Changing a nanobody against a Flavobacterium HPt domain-containing protein

The target was an HPt domain-containing protein from Flavobacterium, possibly just one domain of it: MEKPNIEYINKLSRNEEVIKQKFIAVLKFELPIEVDAYYVSLHLKKWPQTMECIHKLKHKIAILGLENSYHLADEYEKSDPGSRKDLQLAFEKTLTLMLHFVNGI

The starting nanobody, numbered sequentially along its chain, was: QVQLVESGGGLVQAGGSLRLSCAASGIIFSFTHMAWYRQDPGKQRALVARIYIGGTTIYDDSVKGRFTISRDNAKNTVHLQMNSLKPEDTAVYYCNARDGLRNRDYWGQGTQVTVSS

Computed backbone of the complex, before any changes:
């Protein structure tokens, strides 16, 4: 089972603690904001704006090493309106998982 | 088990204020979207205000500028400050929690707000 992790952040920071903490601080600040923007745009039924939010969140999914979730998010971003529901539910579970993980590091 | 307990309703004259509170237990509050809904007799519940996980708020147009939703994650509470109340604000108000982990909505039992002219 795929789990979020900071292995990519460790690699990018070359395990330098100051740089690592800067990446983590940015994640802690940005992720809740980007998640809120997604839900607001979705509830307002503004799909182009929702697509932009999904695209931004894919970057954070990748940073947290969630490779399978990244591909699912890409499929969701490109989805047809009539078949979007299961992708949406899976994507939103990923967001909750990411929020939980980022809060605990 | 999840519990949402509303308080702060009552009778108030037009132009007055009330502060509704909702205490939540049995959920991970900081990962839950919270909202206040209202229900008029014979109608479906309608959204009044919502506050998202990250603190973003949205309001029904009829209450913008008069009502303020806020949350306190340390105390697991959500509040609705209701100012400049009008007789048409009279309704039963319900606390709602949307749990992203379980994809489920939870509801309180409701609190009556009555605004007299």
């Amino acid at each position: 089972m795929e789990k979020p992790n900071i292995e990519y952040i460790n690699k990018l920071s070359r395990n330098e603690e100051v740089i690592k903490q800067k990446f983590i601080a940015v994640l802690k600040f940005e992720l809740p904001i980007e998640v809120d923007a997604y839900y607001v745009s979705l509830h307002l039924k503004k799909w182009p704006q929702t697509m932009e939010c999904i695209h931004k969140l894919k970057h954070k999914i990748a940073i947290l090493g969630l490779e399978n979730s990244y591909h699912l998010a890409d499929e969701y971003e490109k989805s047809d309106p009539g078949s979007r529901k299961d992708l949406q539910l899976a994507f939103e579970k990923t967001l909750t998982l990411m929020l939980h993980f980022v809060n605990g590091i | 088990q999840v519990q949402l307990v509303e308080s702060g309703g009552g009778l108030v004259q037009a132009g007055g204020s009330l502060r509704l509170s909702c205490a939540a237990s049995g959920i991970i509050f900081s990962f839950t979207h919270m909202a206040w809904y209202r229900q008029d007799p014979g109608k479906q519940r309608a959204l009044v205000a919502r506050i998202y996980i990250g603190g973003t708020t949205i309001y029904d147009d009829s209450v913008k500028g008069r009502f303020t939703i806020s949350r306190d994650n340390a105390k697991n509470t959500v509040h609705l400050q209701m100012n400049s109340l009008k007789p048409e604000d009279t309704a039963v108000y319900y606390c709602n929690a949307r749990d992203g982990l379980r994809n489920r909505d939870y509801w309180g039992q409701g609190t009556q707000v009555t605004v007299s002219s």

All structures and binding changes here were predicted by computation, not observed in experiments.

When it came to the first step, Gly55Phe + Thr56Asn in the binder's CDR2, predicted binding got worse. In the starting design, which served as the first reference, both residues made backbone hydrogen bonds to the target's Asp36. Thr56 added a further hydrogen bond to it and lay against Val40. The variant could not be placed reliably, so its contacts were unknown. A bulky ring replacing glycine may have disturbed the loop, but either change could have been responsible.

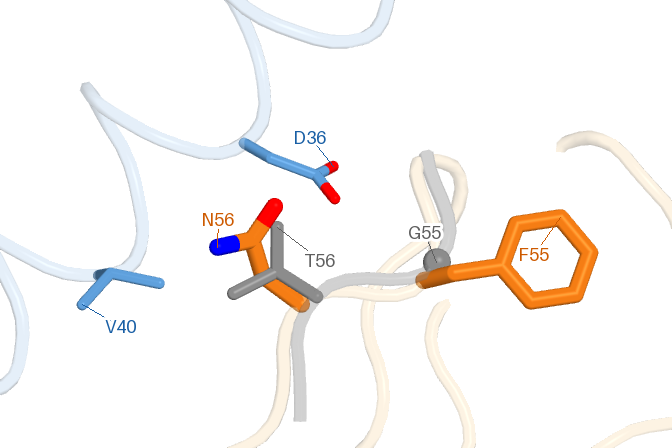
Gly55Phe + Thr56Asn near the target's Asp36 and Val40, with old side chains gray, new ones orange and target residues blue. Here and below, any dashes link polar atoms that lie close in one sampled model; the discussion ignores those that don't recur across predictions.

The modelled interface after Thr32Val, in CDR1, was plausibly as stable as before. Valine resembles threonine in shape but lacks its hydroxyl, and neither touched the target consistently. Elsewhere, the binder's Asn103 gained contact with the target's Leu89, without evident benefit. The reference was unchanged.

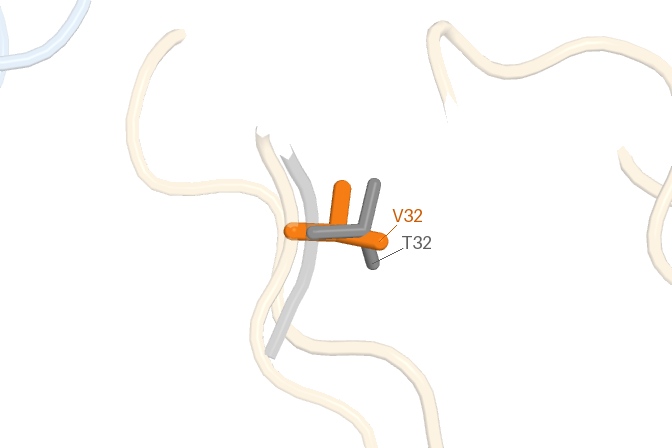
Thr32Val, with no target residue near enough to draw.

Once Ile58Val + Leu101Gln was introduced, the nanobody became a tighter binder in the prediction. In CDR2, Ile58 had made no steady contact, while the smaller valine grazed the target's Val40. In CDR3, glutamine rested against the target's Thr96 as leucine had. These small differences did not explain the gain or show which change supplied it. Both were carried into the new reference.

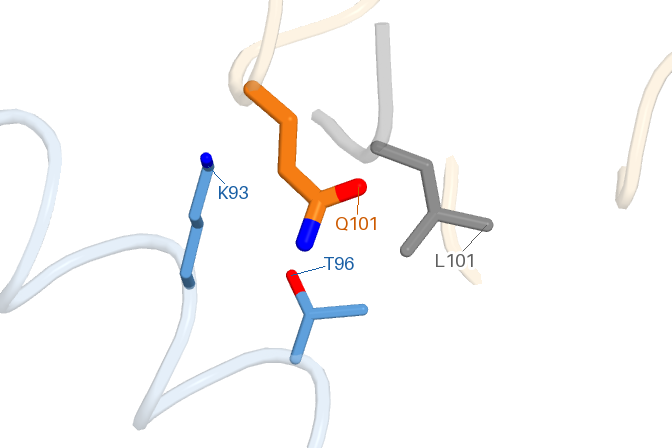
Leu101Gln beside the target's Lys93 and Thr96, with the old binder laid onto the new pose.

With Gly54His + Gln101Asp, predicted binding got much worse. The binder's Gly54 had hydrogen-bonded through its backbone to the target's Asp36, and Gln101 had met Thr96, but the variant had no dependable bound position. Histidine might have crowded the CDR2 turn, or aspartate's charge might have been costly to bury. The two effects could not be separated, and both changes were dropped.

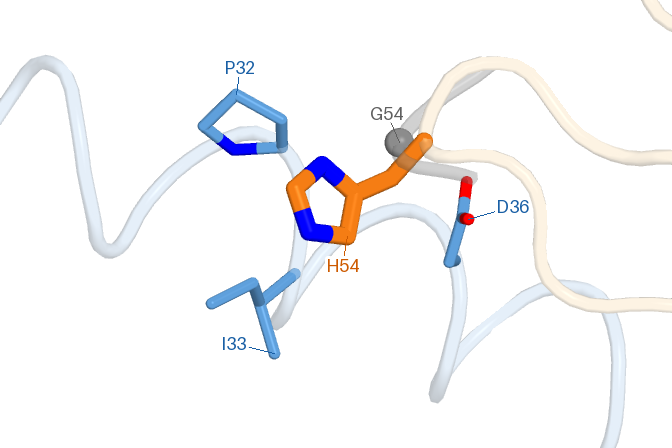
Gly54His near the target's Pro32, Ile33 and Asp36.

The modelled interface after Phe31Leu, in CDR1, was plausibly far more stable. Leucine lay against the target's Leu99 and His100, just as phenylalanine had, so the contacts alone did not account for the gain. One reading was that a smaller, branched hydrocarbon fitted this patch of helix better than a rigid ring. Leu31 joined the reference.

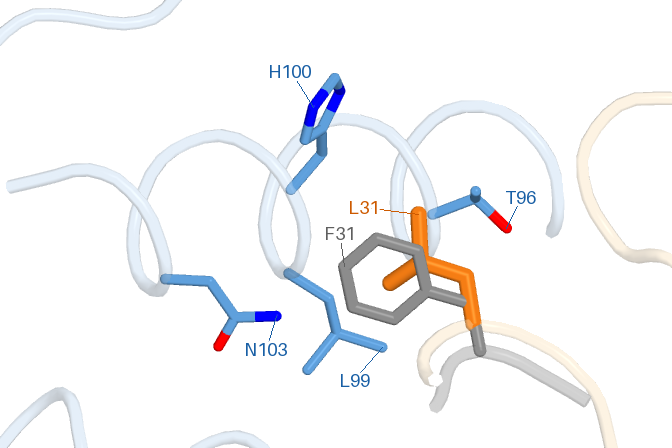
Phe31Leu among the target's Thr96, Leu99, His100 and Asn103.

Once Leu31Asn + Asn103Thr was introduced, the nanobody was predicted to bind far more weakly. Asn31 gave up the target's Leu99 and His100 for contact and a hydrogen bond with Thr96. In the binder's CDR3, Thr103 lost the light touch that asparagine had on the target's Leu89 and Lys93. The binder also shifted, and its Ile53 came away from Leu99. The new hydrogen bond apparently did not repay the lost nonpolar contact, though neither change was isolated. Both were discarded.

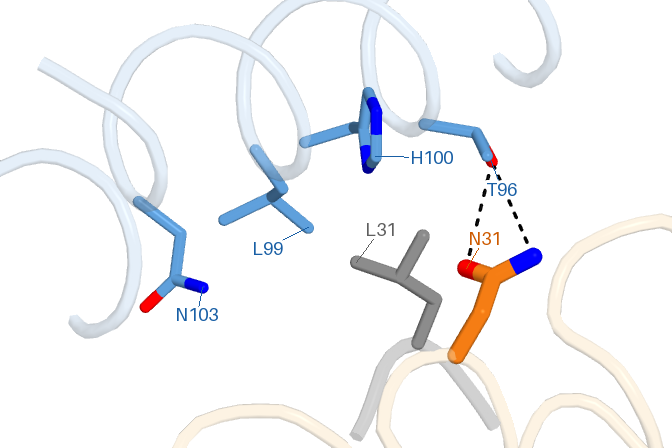
Leu31Asn among the target's Thr96, Leu99, His100 and Asn103.

When it came to Gln101Tyr, in CDR3, predicted binding got better. In the reference, glutamine only brushed the target's Thr96, whereas tyrosine lay against Lys93, Thr96 and Leu97. Its broad ring probably covered more of the nonpolar surface offered by leucine, threonine's methyl group and the hydrocarbon stem of lysine. Tyr101 was carried forward.

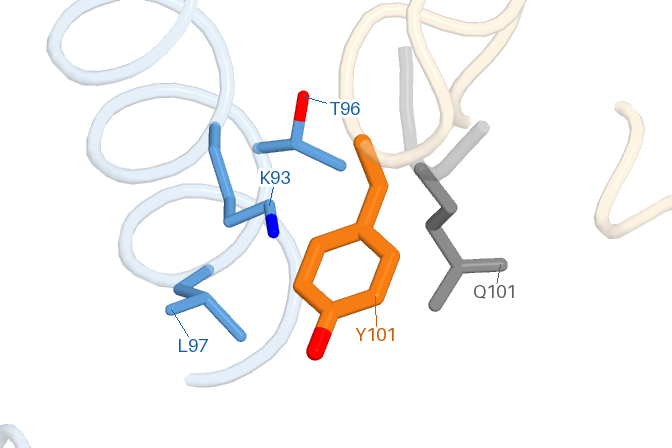
Gln101Tyr beside the target's Lys93, Thr96 and Leu97.

The modelled interface after Ile53Ser, in CDR2, was plausibly as stable as before. Isoleucine had made a backbone hydrogen bond to the target's Asp36 and pressed against Leu99, while serine only grazed them. The binder's Arg50 and Tyr52 also lost the target's His43. In exchange, its Thr56 met Val40, its Val58 met His43, and its Tyr101 made a backbone hydrogen bond to Thr96. Gains and losses seemed to cancel, and the reference kept isoleucine.

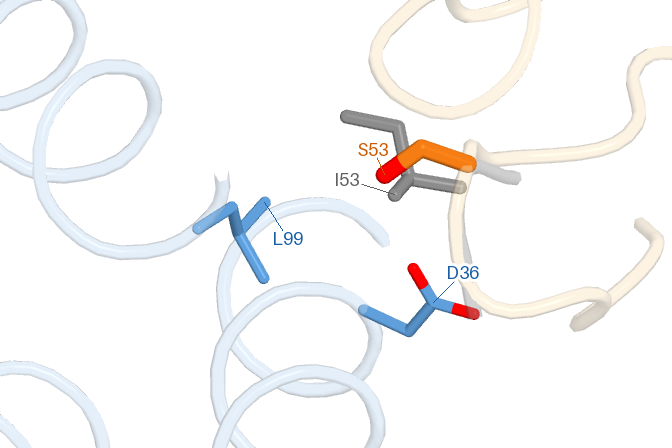
Ile53Ser beside the target's Asp36 and Leu99.

Once Leu31His was introduced, the nanobody became a much weaker binder in the prediction. In this reference, leucine touched the target's Thr96, Leu99 and His100. Histidine kept Thr96 and His100, even hydrogen-bonding to the latter, but lost Leu99. This single change suggested that nonpolar contact with Leu99 was worth more here than an added hydrogen bond. Leucine stayed.

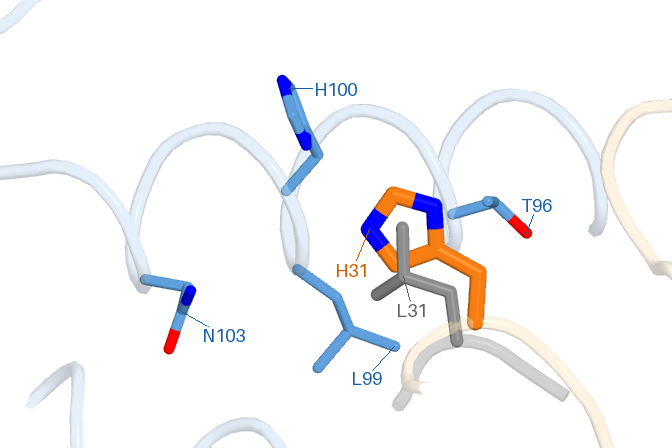
Leu31His among the target's Thr96, Leu99, His100 and Asn103.

With Met34Leu + Ile53Ser, predicted binding stayed about where it was. Neither methionine nor leucine at the binder's position 34, in CDR1, made steady contact with the target. Serine again reduced position 53 to a faint touch on the target's Asp36 and Leu99. Since Ile53Ser alone had been neutral, Met34Leu seemed to add little, and the pair was not kept.

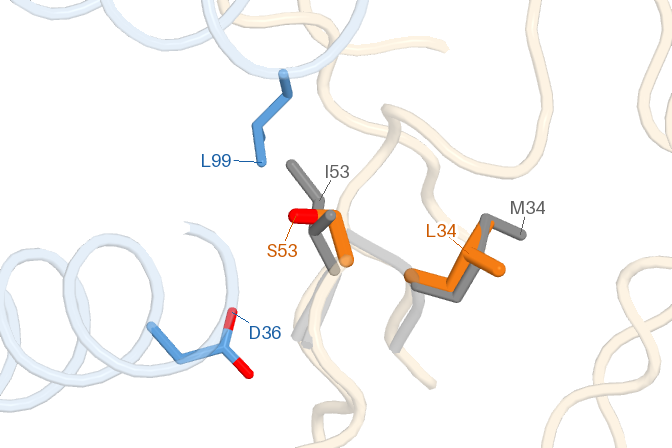
Met34Leu + Ile53Ser, with the target's Asp36 and Leu99.

The modelled interface after Leu31Arg was plausibly far less stable. Of leucine's partners on the target, the long, charged arginine kept only Thr96, losing Leu99 and His100. Asparagine, histidine and arginine had now all lost Leu99 in designs that fared badly, while phenylalanine and leucine had both reached it. That pattern pointed to a hydrophobic requirement at the binder's position 31, and the reference stood.

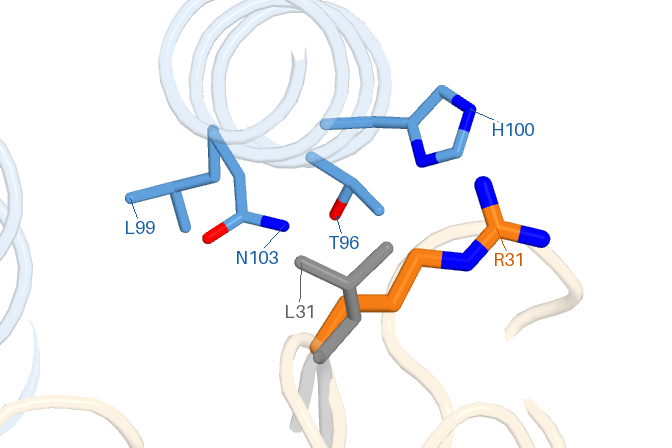
Leu31Arg among the target's Thr96, Leu99, His100 and Asn103.

Once Tyr52Phe + Ile53Val was introduced in CDR2, predicted binding became neither tighter nor weaker. Phenylalanine kept tyrosine's contacts with the target's Asp36, Tyr39 and Val40 but, lacking the hydroxyl, lost the hydrogen bond and contact with His43. Valine only skimmed the target's Val35, Asp36 and Leu99, without isoleucine's backbone hydrogen bond. Elsewhere, the binder's Thr56 gained Val40 and its Val58 gained His43, while its Leu31 lost Thr96 and its Arg50 lost His43. The hydrogen bond to His43 thus appeared dispensable. Neither change was kept.

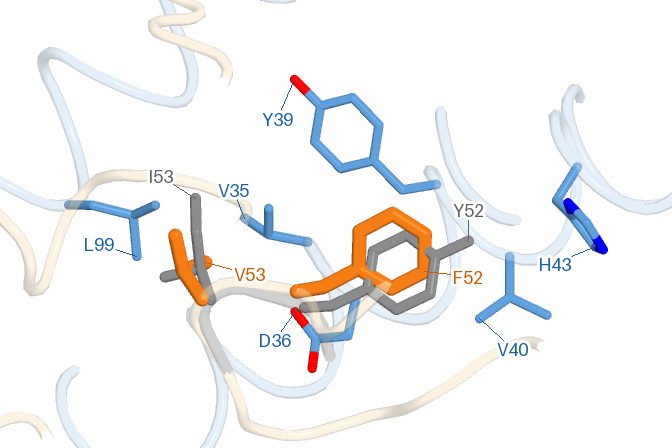
Tyr52Phe + Ile53Val beside the target's Val35, Asp36, Tyr39, Val40, His43 and Leu99.

When it came to Ile53Ser + Gly100Ala, predicted binding got better. In CDR3, glycine had hovered at the edge of the target's Tyr39, Glu92, Lys93 and Thr96, whereas alanine settled against Glu92. Ser53 again only grazed the target's Asp36 and Leu99, and the binder's Val58 took over His43 from Arg50 and Tyr52. Because Ile53Ser alone had been neutral on this same reference, the gain probably came from alanine, whose methyl group could have filled a small gap or stiffened the loop. Both changes entered the reference.

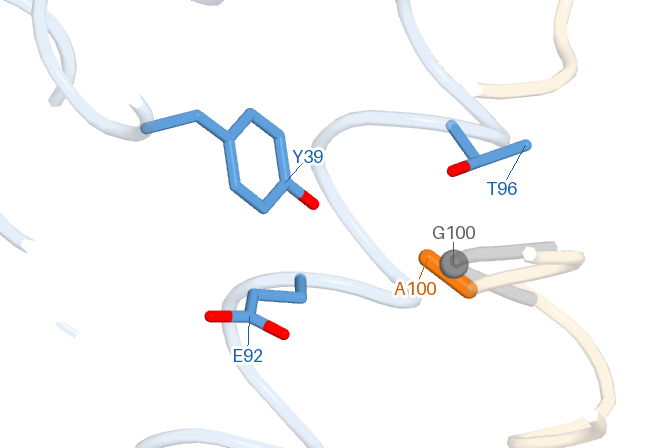
Gly100Ala beside the target's Tyr39, Glu92 and Thr96.

The modelled interface after His33Asn + Ala100Asn was plausibly far less stable. The binder's His33, in CDR1, had rested against the target's Tyr39, and its Ala100 against Glu92. The variant's placement was too uncertain to read new contacts. Losing a ring beside Tyr39 or forcing a larger polar group into alanine's space could each have hurt, and both changes were set aside.

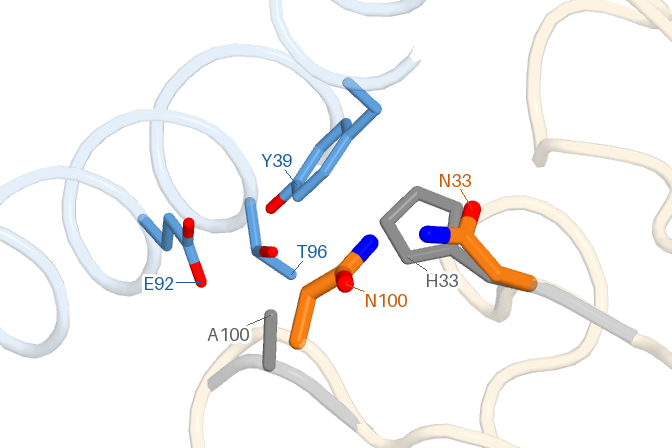
His33Asn + Ala100Asn near the target's Tyr39, Glu92 and Thr96, with the variant laid onto the earlier design's pose.

Once Tyr52Phe was introduced alone, the nanobody was predicted to bind about as tightly as before. Both rings lay against the target's Tyr39 and Val40. The binder's Tyr52 had already lost its hydrogen bond to His43 in this reference, so removing the hydroxyl presumably cost little. Tyrosine was retained.

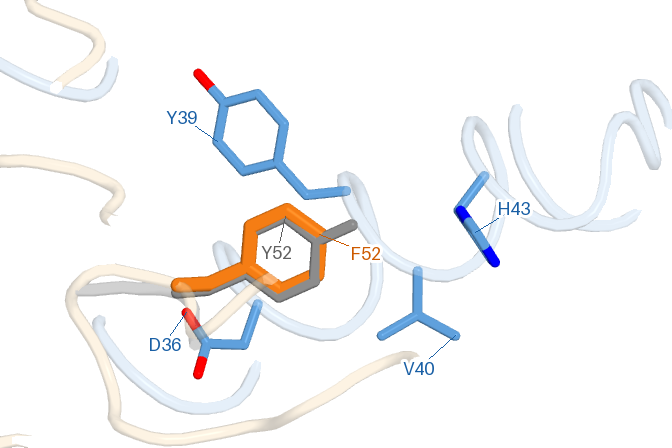
Tyr52Phe beside the target's Asp36, Tyr39, Val40 and His43.

With His33Leu + Thr56Asp, predicted binding got much worse. The binder's His33 had touched the target's Tyr39, and its Thr56 had hydrogen-bonded to Asp36, but no trustworthy complex emerged for the variant. Placing aspartate beside Asp36 could have replaced a hydrogen bond with charge repulsion, although losing histidine might have mattered as much. The reference was unchanged.

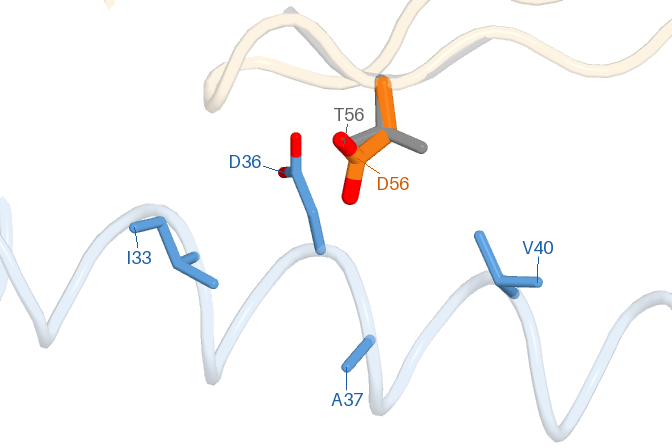
Thr56Asp near the target's Ile33, Asp36, Ala37 and Val40, with the variant laid onto the earlier design's pose.

The best design overall carried Phe31Leu + Ile53Ser + Ile58Val + Gly100Ala + Leu101Tyr. It had a confidently modelled interface and was predicted to bind far better than the start.

Its sequence was: QVQLVESGGGLVQAGGSLRLSCAASGIIFSLTHMAWYRQDPGKQRALVARIYSGGTTVYDDSVKGRFTISRDNAKNTVHLQMNSLKPEDTAVYYCNARDAYRNRDYWGQGTQVTVSS

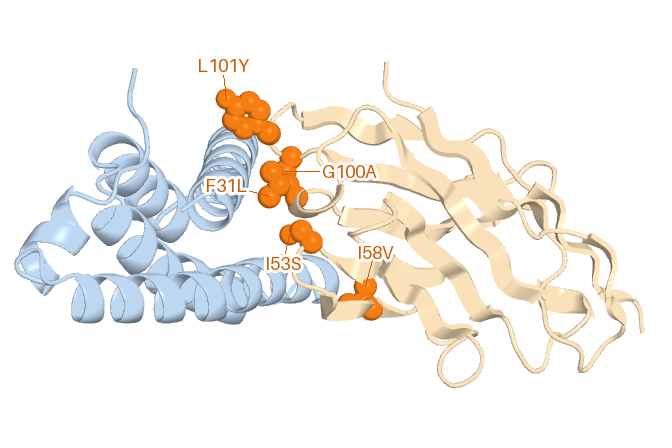
The whole final complex, with the target pale blue, the binder pale orange and side chains that differ from the start as orange spheres.

The predictions favored a binder that covered the target's helices with well-fitted, largely nonpolar side chains. Binder position 31 did best with leucine against the target's Thr96, Leu99 and His100, and position 101 with tyrosine across Lys93, Thr96 and Leu97. Position 100 suited a small alanine against the target's Glu92. Either tyrosine or phenylalanine served at position 52 against the target's Tyr39 and Val40, while position 53 tolerated smaller residues. At the edges, the binder's Val58 met His43 and its Asn103 met Leu89.

The polar anchor was the target's Asp36, held by hydrogen bonds from the binder's Gly54, Gly55 and Thr56. The predictions favored preserving that stretch, along with the binder's His33 against Tyr39, though these residues were only ever changed in pairs, so blame remained uncertain. Bulky replacements for those glycines and an acid beside Asp36 looked risky. The clearest thing to avoid was a polar or charged side chain at binder position 31, even one that gained a hydrogen bond.